# Reading an antibody interface with a cyclophilin-like protein

The starting design is an antibody Fv with a heavy chain (HC) and a light chain (LC). It sits across loops, strands and a helix of its target, a cyclophilin TM1367-like domain-containing protein from Caldivirga.

Target: MNVQSKAVVLKFQNGEVVVRLDMARSPITATRLLNALPVSTPFTRIGSLITIPLDLGSLPETFEVKARRGELCYRPNTKQLILATEDTQIGTRINPLGIVVSNIDLLDSIKPGIVTIIPVNIEGKAS

Starting design: VH: EVTLKESGPALVKPTQTLTLTCTFSGFSLSTEIVLVGWIRQPPGKALEWLANILTNIDEYYNPSLKNRLTISKDTSKNQVVLTMTNMDPVDTATYYCARSGSGSYDVWGQGTMVTVSS VL: DIQMTQSPSSLSASVGDRVTITCLASEDIRYSLAWYQQKPGKAPKLLIYAADRLESGVPSRFSGSGSGTDYTLTISSLQPEDFATYYCQQQDFGLSTFGGGTKVEIK

Co-folded model of the target and the binder:
Amino acid sequence: MNVQSKAVVLKFQNGEVVVRLDMARSPITATRLLNALPVSTPFTRIGSLITIPLDLGSLPETFEVKARRGELCYRPNTKQLILATEDTQIGTRINPLGIVVSNIDLLDSIKPGIVTIIPVNIEGKAS
Amino acid sequence: EVTLKESGPALVKPTQTLTLTCTFSGFSLSTEIVLVGWIRQPPGKALEWLANILTNIDEYYNPSLKNRLTISKDTSKNQVVLTMTNMDPVDTATYYCARSGSGSYDVWGQGTMVTVSS
Amino acid sequence: DIQMTQSPSSLSASVGDRVTITCLASEDIRYSLAWYQQKPGKAPKLLIYAADRLESGVPSRFSGSGSGTDYTLTISSLQPEDFATYYCQQQDFGLSTFGGGTKVEIK
């Protein structure tokens, strides 16, 4: 029995993280993300958020306004992926997409540059 | 506006396979991505989650029951279907279907009682 | 898989009492916590979603709080119609888990 989860790899200059996608949380946005990959794009860091411009065109799918450390979300207002480096109040509705499951300490040292995002499958969480 | 209704047999013999359907009104499974779950409740006991289907994307199962469960959809009938193999008297319960939005089940069917006995 | 420990399993209270019910998750569930009310012979009814958001049509005496692994449902002034069983539920990566329930009875 081999359970697979959808995931993305975010490749930064100084390493990479794997984000396991929760397809049930923001399914329209998660599907659109996967359909847009792979991409390479400039990104920046604003406070506790790694911000990656990428217009997925989706509307708010949840009422969430908070992101946890290592959580990847889509922010419809600004048409960005955001990756939280610490627990952060966003203040506007976000579409949660997944969580970092590898190399989370890398988030503390990421500087603005180019990110490459690639779809992968990984071993699933408990089934 | 959206309603769900469970249907299936009221009585099942041990070892038989249970098939339950959840019929949607006010919502189209053919055009919408939605998470639909099955939850059961033995008489006088707690709710137990069985399975979820994220339409056209994935299926999720309670790990303790996953070898007995299959969840699927029939979009032509606007239905979600649960099958559970090898029924036993301990599986006697009310079975609910429910739609999940934002991680919570906001619309529930009325439930259908299934008794497993010889 | 995530375990949900709900306490107490039952309690007795009078109309007007403040009632609190807790759920403990075996791991961080990131606010993905819901609370349901169930009366005998009826399907559960959603009260609180996303840990602290009140479902439409639910009286404001119900509130939810918590984060991480610890979550609480509070009824600020218990009413006769609030005598019921309450369940917490989490959903993470498409998998759901319910707590064991808390029966709230008239004292």

All structures and outcomes here come from computational prediction, not measurement. Numbering runs sequentially along each chain. Binder residues carry HC or LC, and unmarked residues belong to the target.

HC Ile33, HC Leu35 and HC Leu54 cover a nonpolar patch formed by Met23, Ala24 and Pro27. LC Phe93 lies against Arg20, Leu21, Asp22 and Ile99, while LC Tyr49 and LC Arg53 meet Phe63. Salt bridges join LC Asp28 to Arg68 and LC Asp52 to Lys66. Each trial is compared with the working design, the best variant so far.

## LC F93L

Problem: Which way does LC F93L shift affinity for the target?

Solution: Downward; predicted affinity drops sharply. In CDR-L3, LC Phe93 rests on Arg20, Leu21, Asp22 and Ile99 and makes a backbone hydrogen bond to Asp22. With leucine, no reliable binding pose emerges. Leucine is also hydrophobic, but it probably cannot replace the broad, flat ring. The mutation is dropped.

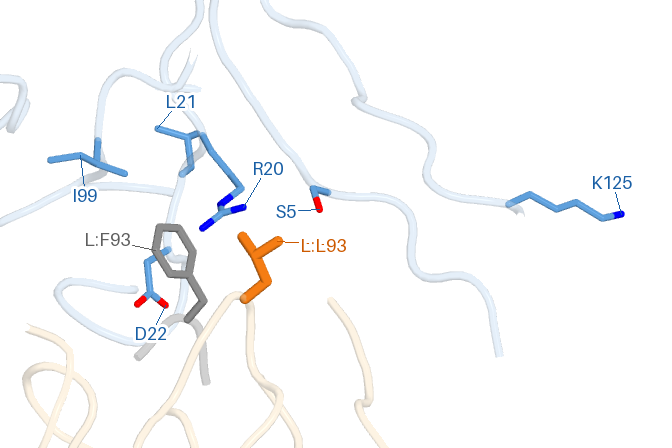
LC F93L, with the old side chain in gray, the new in orange, and target residues including Arg20, Leu21, Asp22 and Ile99 in blue. Only one of the repeated predictions is pictured each time, with dashes for its possible hydrogen bonds; only those that persist from model to model count as bonds in the text.

## LC A50K

Problem: Would LC A50K disrupt binding?

Solution: Yes, modelled binding is severely disrupted. LC Ala50, in CDR-L2, only grazes Glu64. Lysine might seem a natural partner for that acid, yet the variant cannot be placed on the target with confidence. There may be too little room for a long, charged side chain. Alanine stays.

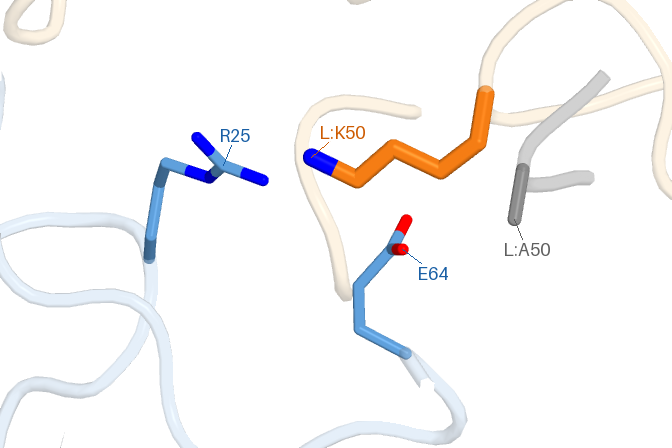
LC A50K beside target Arg25 and Glu64.

## LC F93S

Problem: Can you tell me whether LC F93S improves affinity?

Solution: No, computed affinity falls steeply, and the binding pose becomes uncertain. Small, polar serine presumably leaves bare the surface that the ring covers between Arg20 and Ile99. The working design is unchanged.

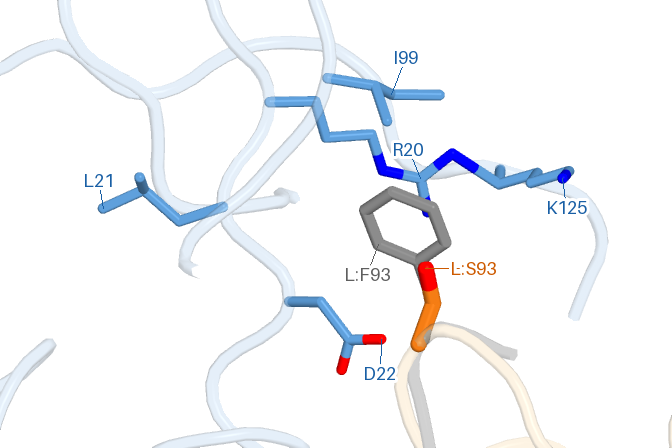
LC F93S laid onto the working design's pose, near target Arg20, Leu21, Asp22 and Ile99.

## HC L54I

Problem: Predict the direction in which HC L54I moves affinity.

Solution: Far downward, by prediction. HC Leu54, in CDR-H2, nestles against Met23 and Pro27, whereas the isoleucine variant finds no convincing pose. The two residues are the same size, but isoleucine branches nearer the backbone, so shape seems to matter here. We keep leucine.

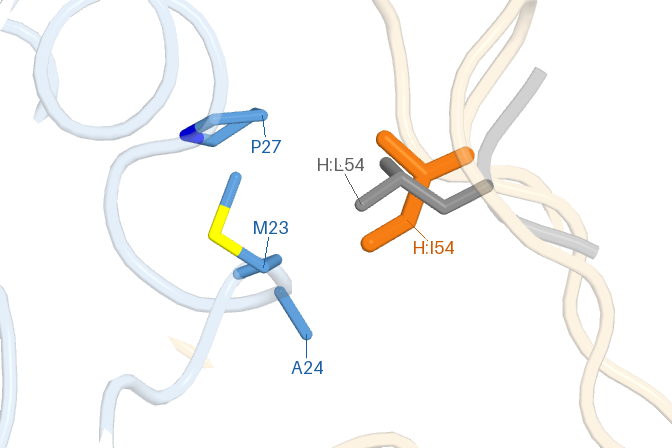
HC L54I with target Met23, Ala24 and Pro27.

## LC G94L

Problem: Would LC G94L disturb binding?

Solution: Yes, binding is expected to suffer greatly. LC Gly94, in CDR-L3, brushes Asp22 and Ala24, and with leucine the model has no dependable arrangement for the complex. A side chain here may crowd the target or distort the turn that presents LC Phe93. Glycine remains.

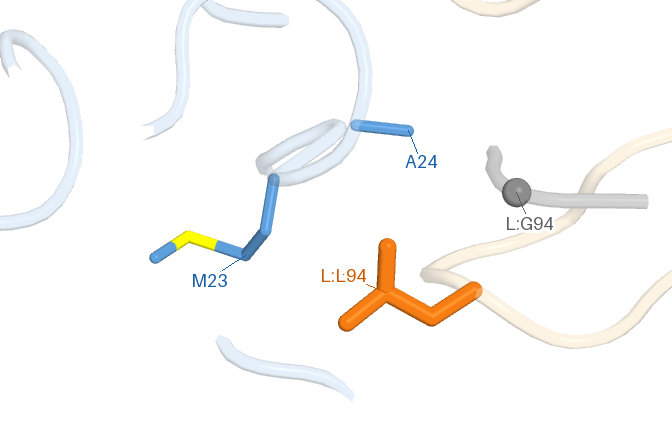
LC G94L next to target Met23 and Ala24.

## LC F93K

Problem: Does LC F93K improve affinity?

Solution: No, predicted affinity plunges, and no trustworthy pose remains. Lysine could in principle pair with Asp22, but it would also bring positive charge near Arg20. As with leucine and serine, losing the ring is the simplest explanation. The starting design is still our working design.

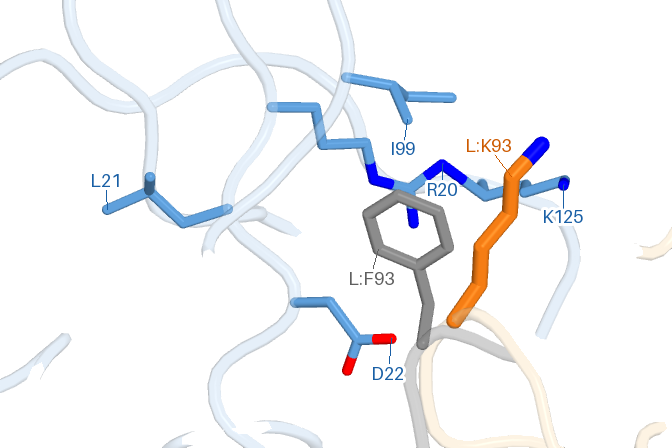
LC F93K overlaid on the working design's pose, among target Arg20, Asp22, Ile99 and Lys125.

## LC R53K

Problem: In which direction does LC R53K shift affinity?

Solution: Upward; predicted affinity rises greatly. This CDR-L2 position leans on Phe63 both before and after, while elsewhere HC Lys66 loses its contact with Met1. These contacts do not explain so large a gain. Lysine keeps the charge without arginine's broad guanidinium group and may fit more easily beside Phe63. LC R53K joins the working design.

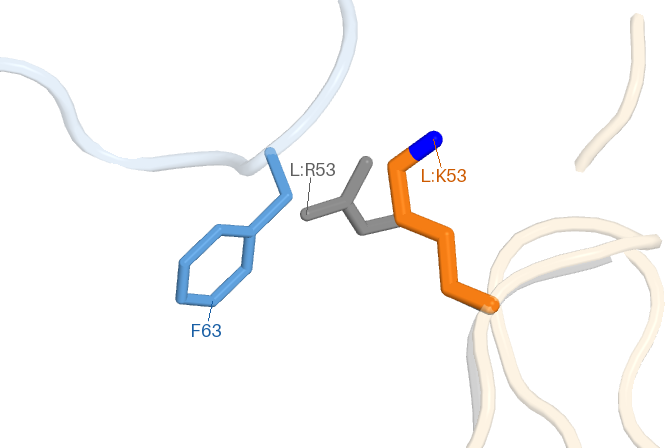
LC R53K beside target Phe63.

## LC Y49L

Problem: Would LC Y49L disrupt binding?

Solution: No, it enhances modelled binding. Leucine at this framework position still meets Phe63, and new contacts appear elsewhere. HC Ser102 hydrogen-bonds to the backbone of Glu61, and LC Arg30 gains a backbone hydrogen bond to Arg25 and a salt bridge with Glu71. The smaller hydrophobic side chain may let the neighbouring loops settle closer. The working design now carries LC Y49L and LC R53K.

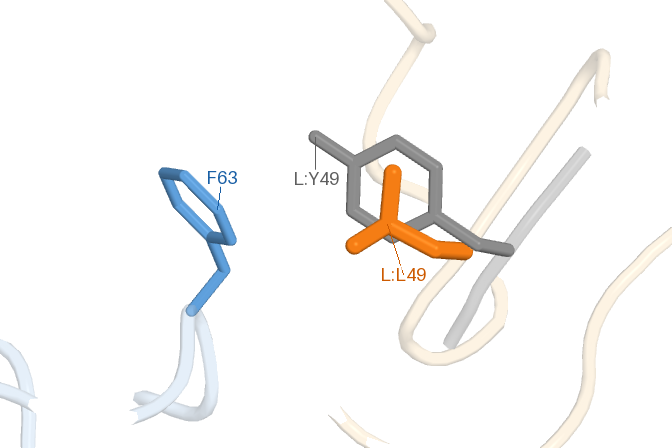
LC Y49L beside target Phe63.

## HC Y60L

Problem: Could you say whether HC Y60L improves affinity?

Solution: No, computed affinity drops heavily. HC Tyr60, in CDR-H2, only skims Met23 and Ala24, but leucine holds no stable contact and the pose shifts. HC Ile33 picks up Ile28 and Thr31, while HC Leu54 leaves Ala24. The salt bridges from LC Arg30 to Glu71 and from LC Asp52 to Lys66 also break. Tyrosine may help set the binder's orientation, and it stays.

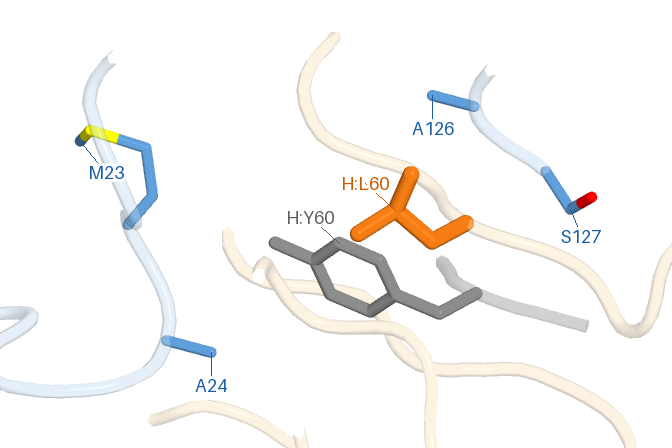
HC Y60L with target Met23, Ala24, Ala126 and Ser127.

## LC Y31W

Problem: Which way does LC Y31W move affinity?

Solution: Neither way; predicted affinity is about the same. In CDR-L1, tyrosine lies against Lys66 and Arg68. Tryptophan covers Lys66 and Ala67, and LC Asp28 takes up packing against Arg68. Either ring can lie along a lysine's carbon chain, so the exchange looks roughly even. We retain tyrosine.

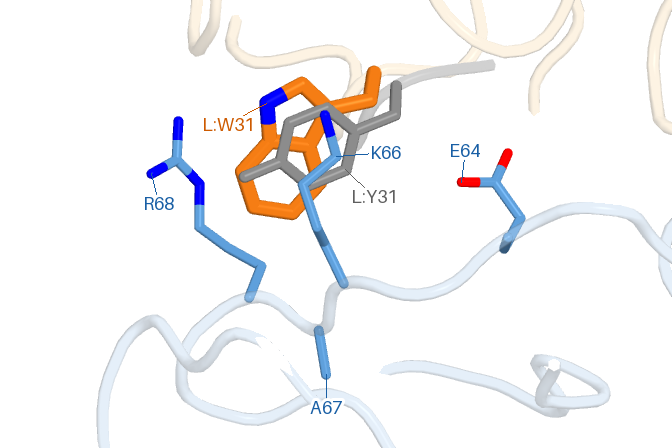
LC Y31W near target Lys66, Ala67 and Arg68.

## HC I33L

Problem: Would HC I33L upset binding?

Solution: No, binding looks undisturbed in the model. Leucine at this CDR-H1 position keeps the contact with Pro27 and adds Ile28 on the same helix. Meanwhile HC Leu54 loses Ala24, and LC Arg30 loses its bridge to Glu71. The nonpolar helix surface appears to accept either isomer. The mutation is not carried forward.

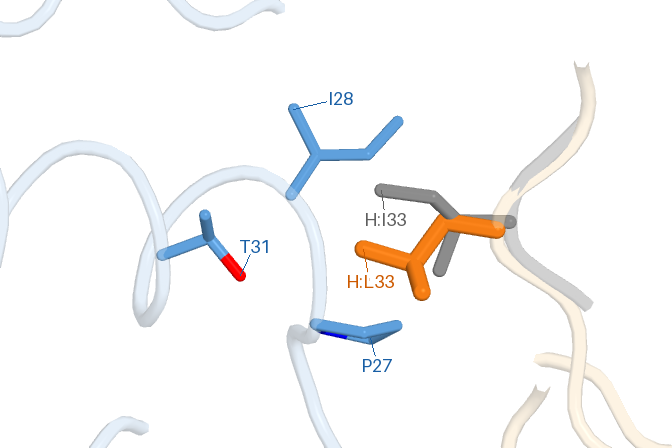
HC I33L with target Pro27, Ile28 and Thr31.

## LC I29W

Problem: Tell me, if you would, whether LC I29W improves affinity.

Solution: No, expected affinity is steady. This CDR-L1 residue trades a glancing contact with Arg25 for one with Arg68. HC Ile33 reaches Thr31 and HC Asp58 bridges to Lys6, but HC Leu54 parts from Ala24, LC Arg30 from Glu71, and LC Tyr31 from Lys66. Gains and losses may cancel, with the large ring itself adding little. Isoleucine stays.

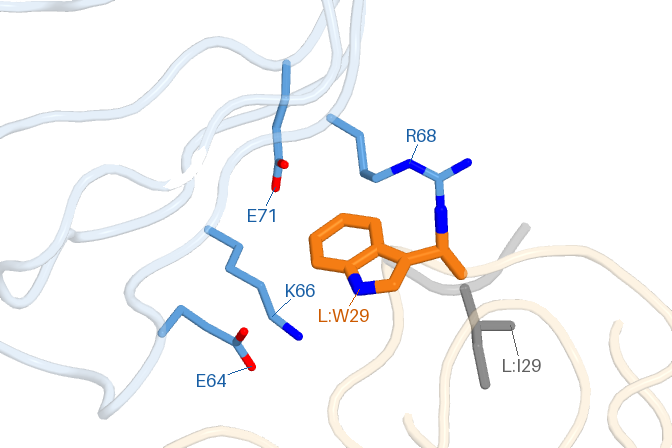
LC I29W near target Glu64, Lys66, Arg68 and Glu71.

## LC K53T

Problem: Predict how LC K53T shifts affinity.

Solution: In neither direction; computed affinity is essentially unchanged. Threonine touches Phe63 as lysine does, although it is shorter and neutral. Positive charge therefore seems unnecessary here. The working design keeps lysine.

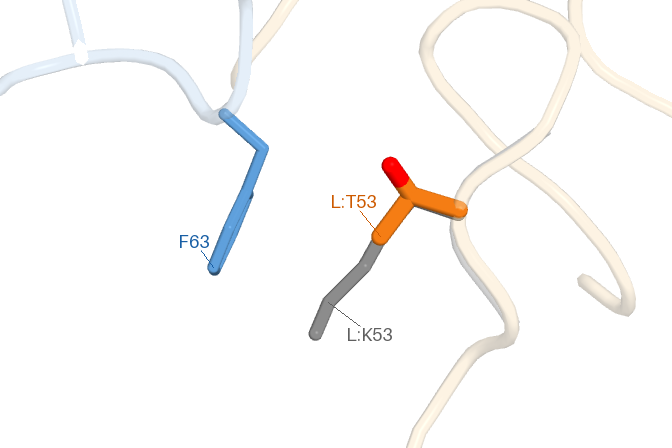
LC K53T beside target Phe63.

## LC K53V

Problem: Would LC K53V disrupt binding?

Solution: No, predicted binding holds level. Nonpolar valine preserves the contact with Phe63. Since lysine, threonine and valine fare alike, the earlier gain may owe more to removing arginine than to adding lysine, although arginine is seen only alongside LC Tyr49. Lysine again remains.

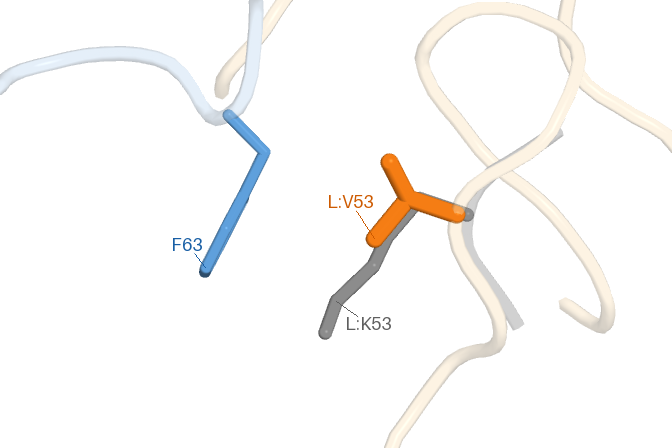
LC K53V beside target Phe63.

## LC F93Y

Problem: Can you tell me whether LC F93Y raises affinity?

Solution: No, modelled affinity falls sharply. Tyrosine keeps the contacts with Arg20, Leu21 and Asp22, hydrogen-bonds to the Arg20 backbone, and touches Lys125 instead of Ile99. Salt bridges form from HC Asp58 to Lys6 and from LC Asp92 to Lys125. However, LC Arg30 loses both Ile99 and its hydrogen bond to Arg25, and LC Lys53 leaves Phe63. Accommodating the hydroxyl appears to cost packing that the new polar contacts cannot repay. We keep phenylalanine.

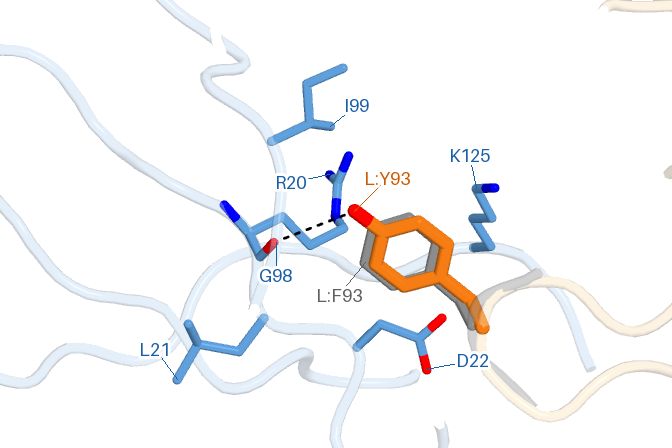
LC F93Y among target Arg20, Leu21, Asp22, Ile99 and Lys125.

## HC Y60I

Problem: Which way does HC Y60I send affinity?

Solution: Downward; the predicted loss is large. Like leucine, isoleucine gives up tyrosine's light touch on Met23 and Ala24. Again HC Ile33 gains Ile28 and Thr31, HC Leu54 loses Ala24, and LC Asp52 loses its bridge to Lys66. The repeated pattern suggests that tyrosine braces the interface in a way these smaller side chains cannot. The mutation is set aside.

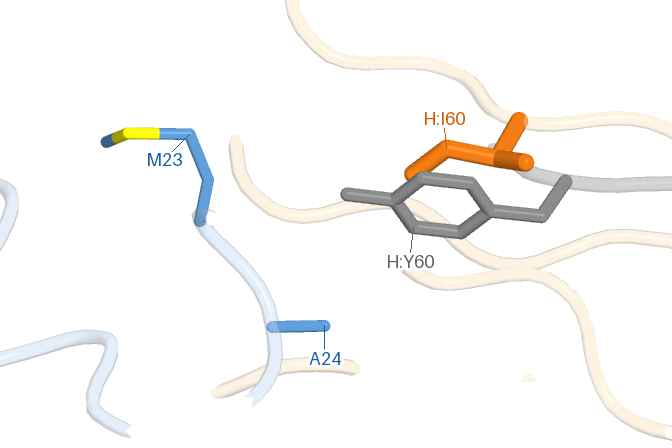
HC Y60I with target Met23 and Ala24.

## LC D28N

Problem: Would LC D28N impair binding?

Solution: Yes, computed binding weakens. In CDR-L1, aspartate forms a salt bridge with Arg68, whereas neutral asparagine makes a backbone hydrogen bond to it. LC Arg30 gains packing and a salt bridge with Asp22, but also comes close to the like charge of Arg68. The acid probably both holds Arg68 and offsets the local positive charge. Aspartate stays.

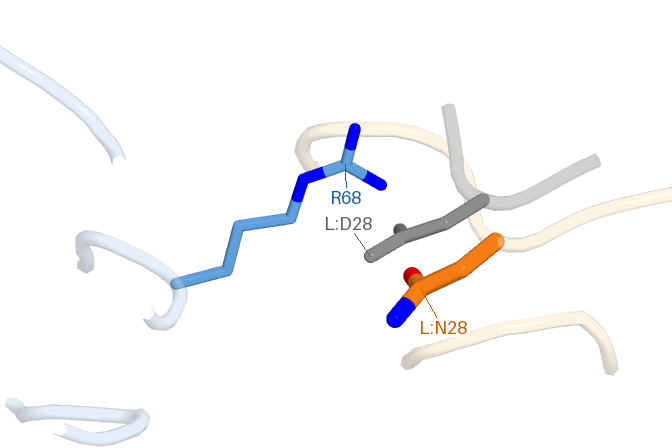
LC D28N beside target Arg68.

## The resulting design and the target's preferences

The highest-ranked design in the series carries LC Y49L and LC R53K. Its interface is confidently modelled, and its predicted binding is far better than that of the start.

Final design: VH: EVTLKESGPALVKPTQTLTLTCTFSGFSLSTEIVLVGWIRQPPGKALEWLANILTNIDEYYNPSLKNRLTISKDTSKNQVVLTMTNMDPVDTATYYCARSGSGSYDVWGQGTMVTVSS VL: DIQMTQSPSSLSASVGDRVTITCLASEDIRYSLAWYQQKPGKAPKLLILAADKLESGVPSRFSGSGSGTDYTLTISSLQPEDFATYYCQQQDFGLSTFGGGTKVEIK

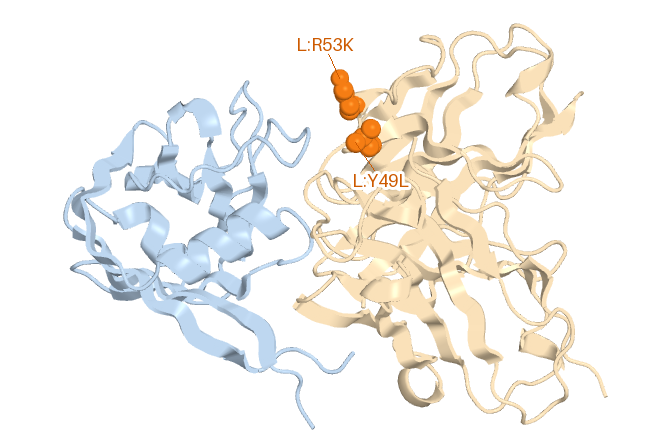
The whole final complex, with the target in pale blue, the binder in pale orange, and the side chains from LC Y49L and LC R53K as orange spheres.

The predictions favor phenylalanine at LC 93, against Arg20, Leu21, Asp22 and Ile99. Around Met23, Ala24 and Pro27, they favor leucine at HC 54 and tyrosine at HC 60, with either isoleucine or leucine at HC 33. Beside Phe63, they prefer leucine to tyrosine at LC 49 and accept lysine, threonine or valine at LC 53. The basic loop holding Lys66 and Arg68 is met by tyrosine or tryptophan at LC 31 and by acids at LC 28 and LC 52, though LC 52 itself is untested.

The same predictions argue against arginine at LC 53, neutralizing LC Asp28, and replacing LC Phe93 or HC Leu54 even with a close relative. They also counsel care where contact is light: avoid long or bulky side chains in place of LC Ala50 and LC Gly94, and avoid trading the ring of HC Tyr60 for an aliphatic side chain.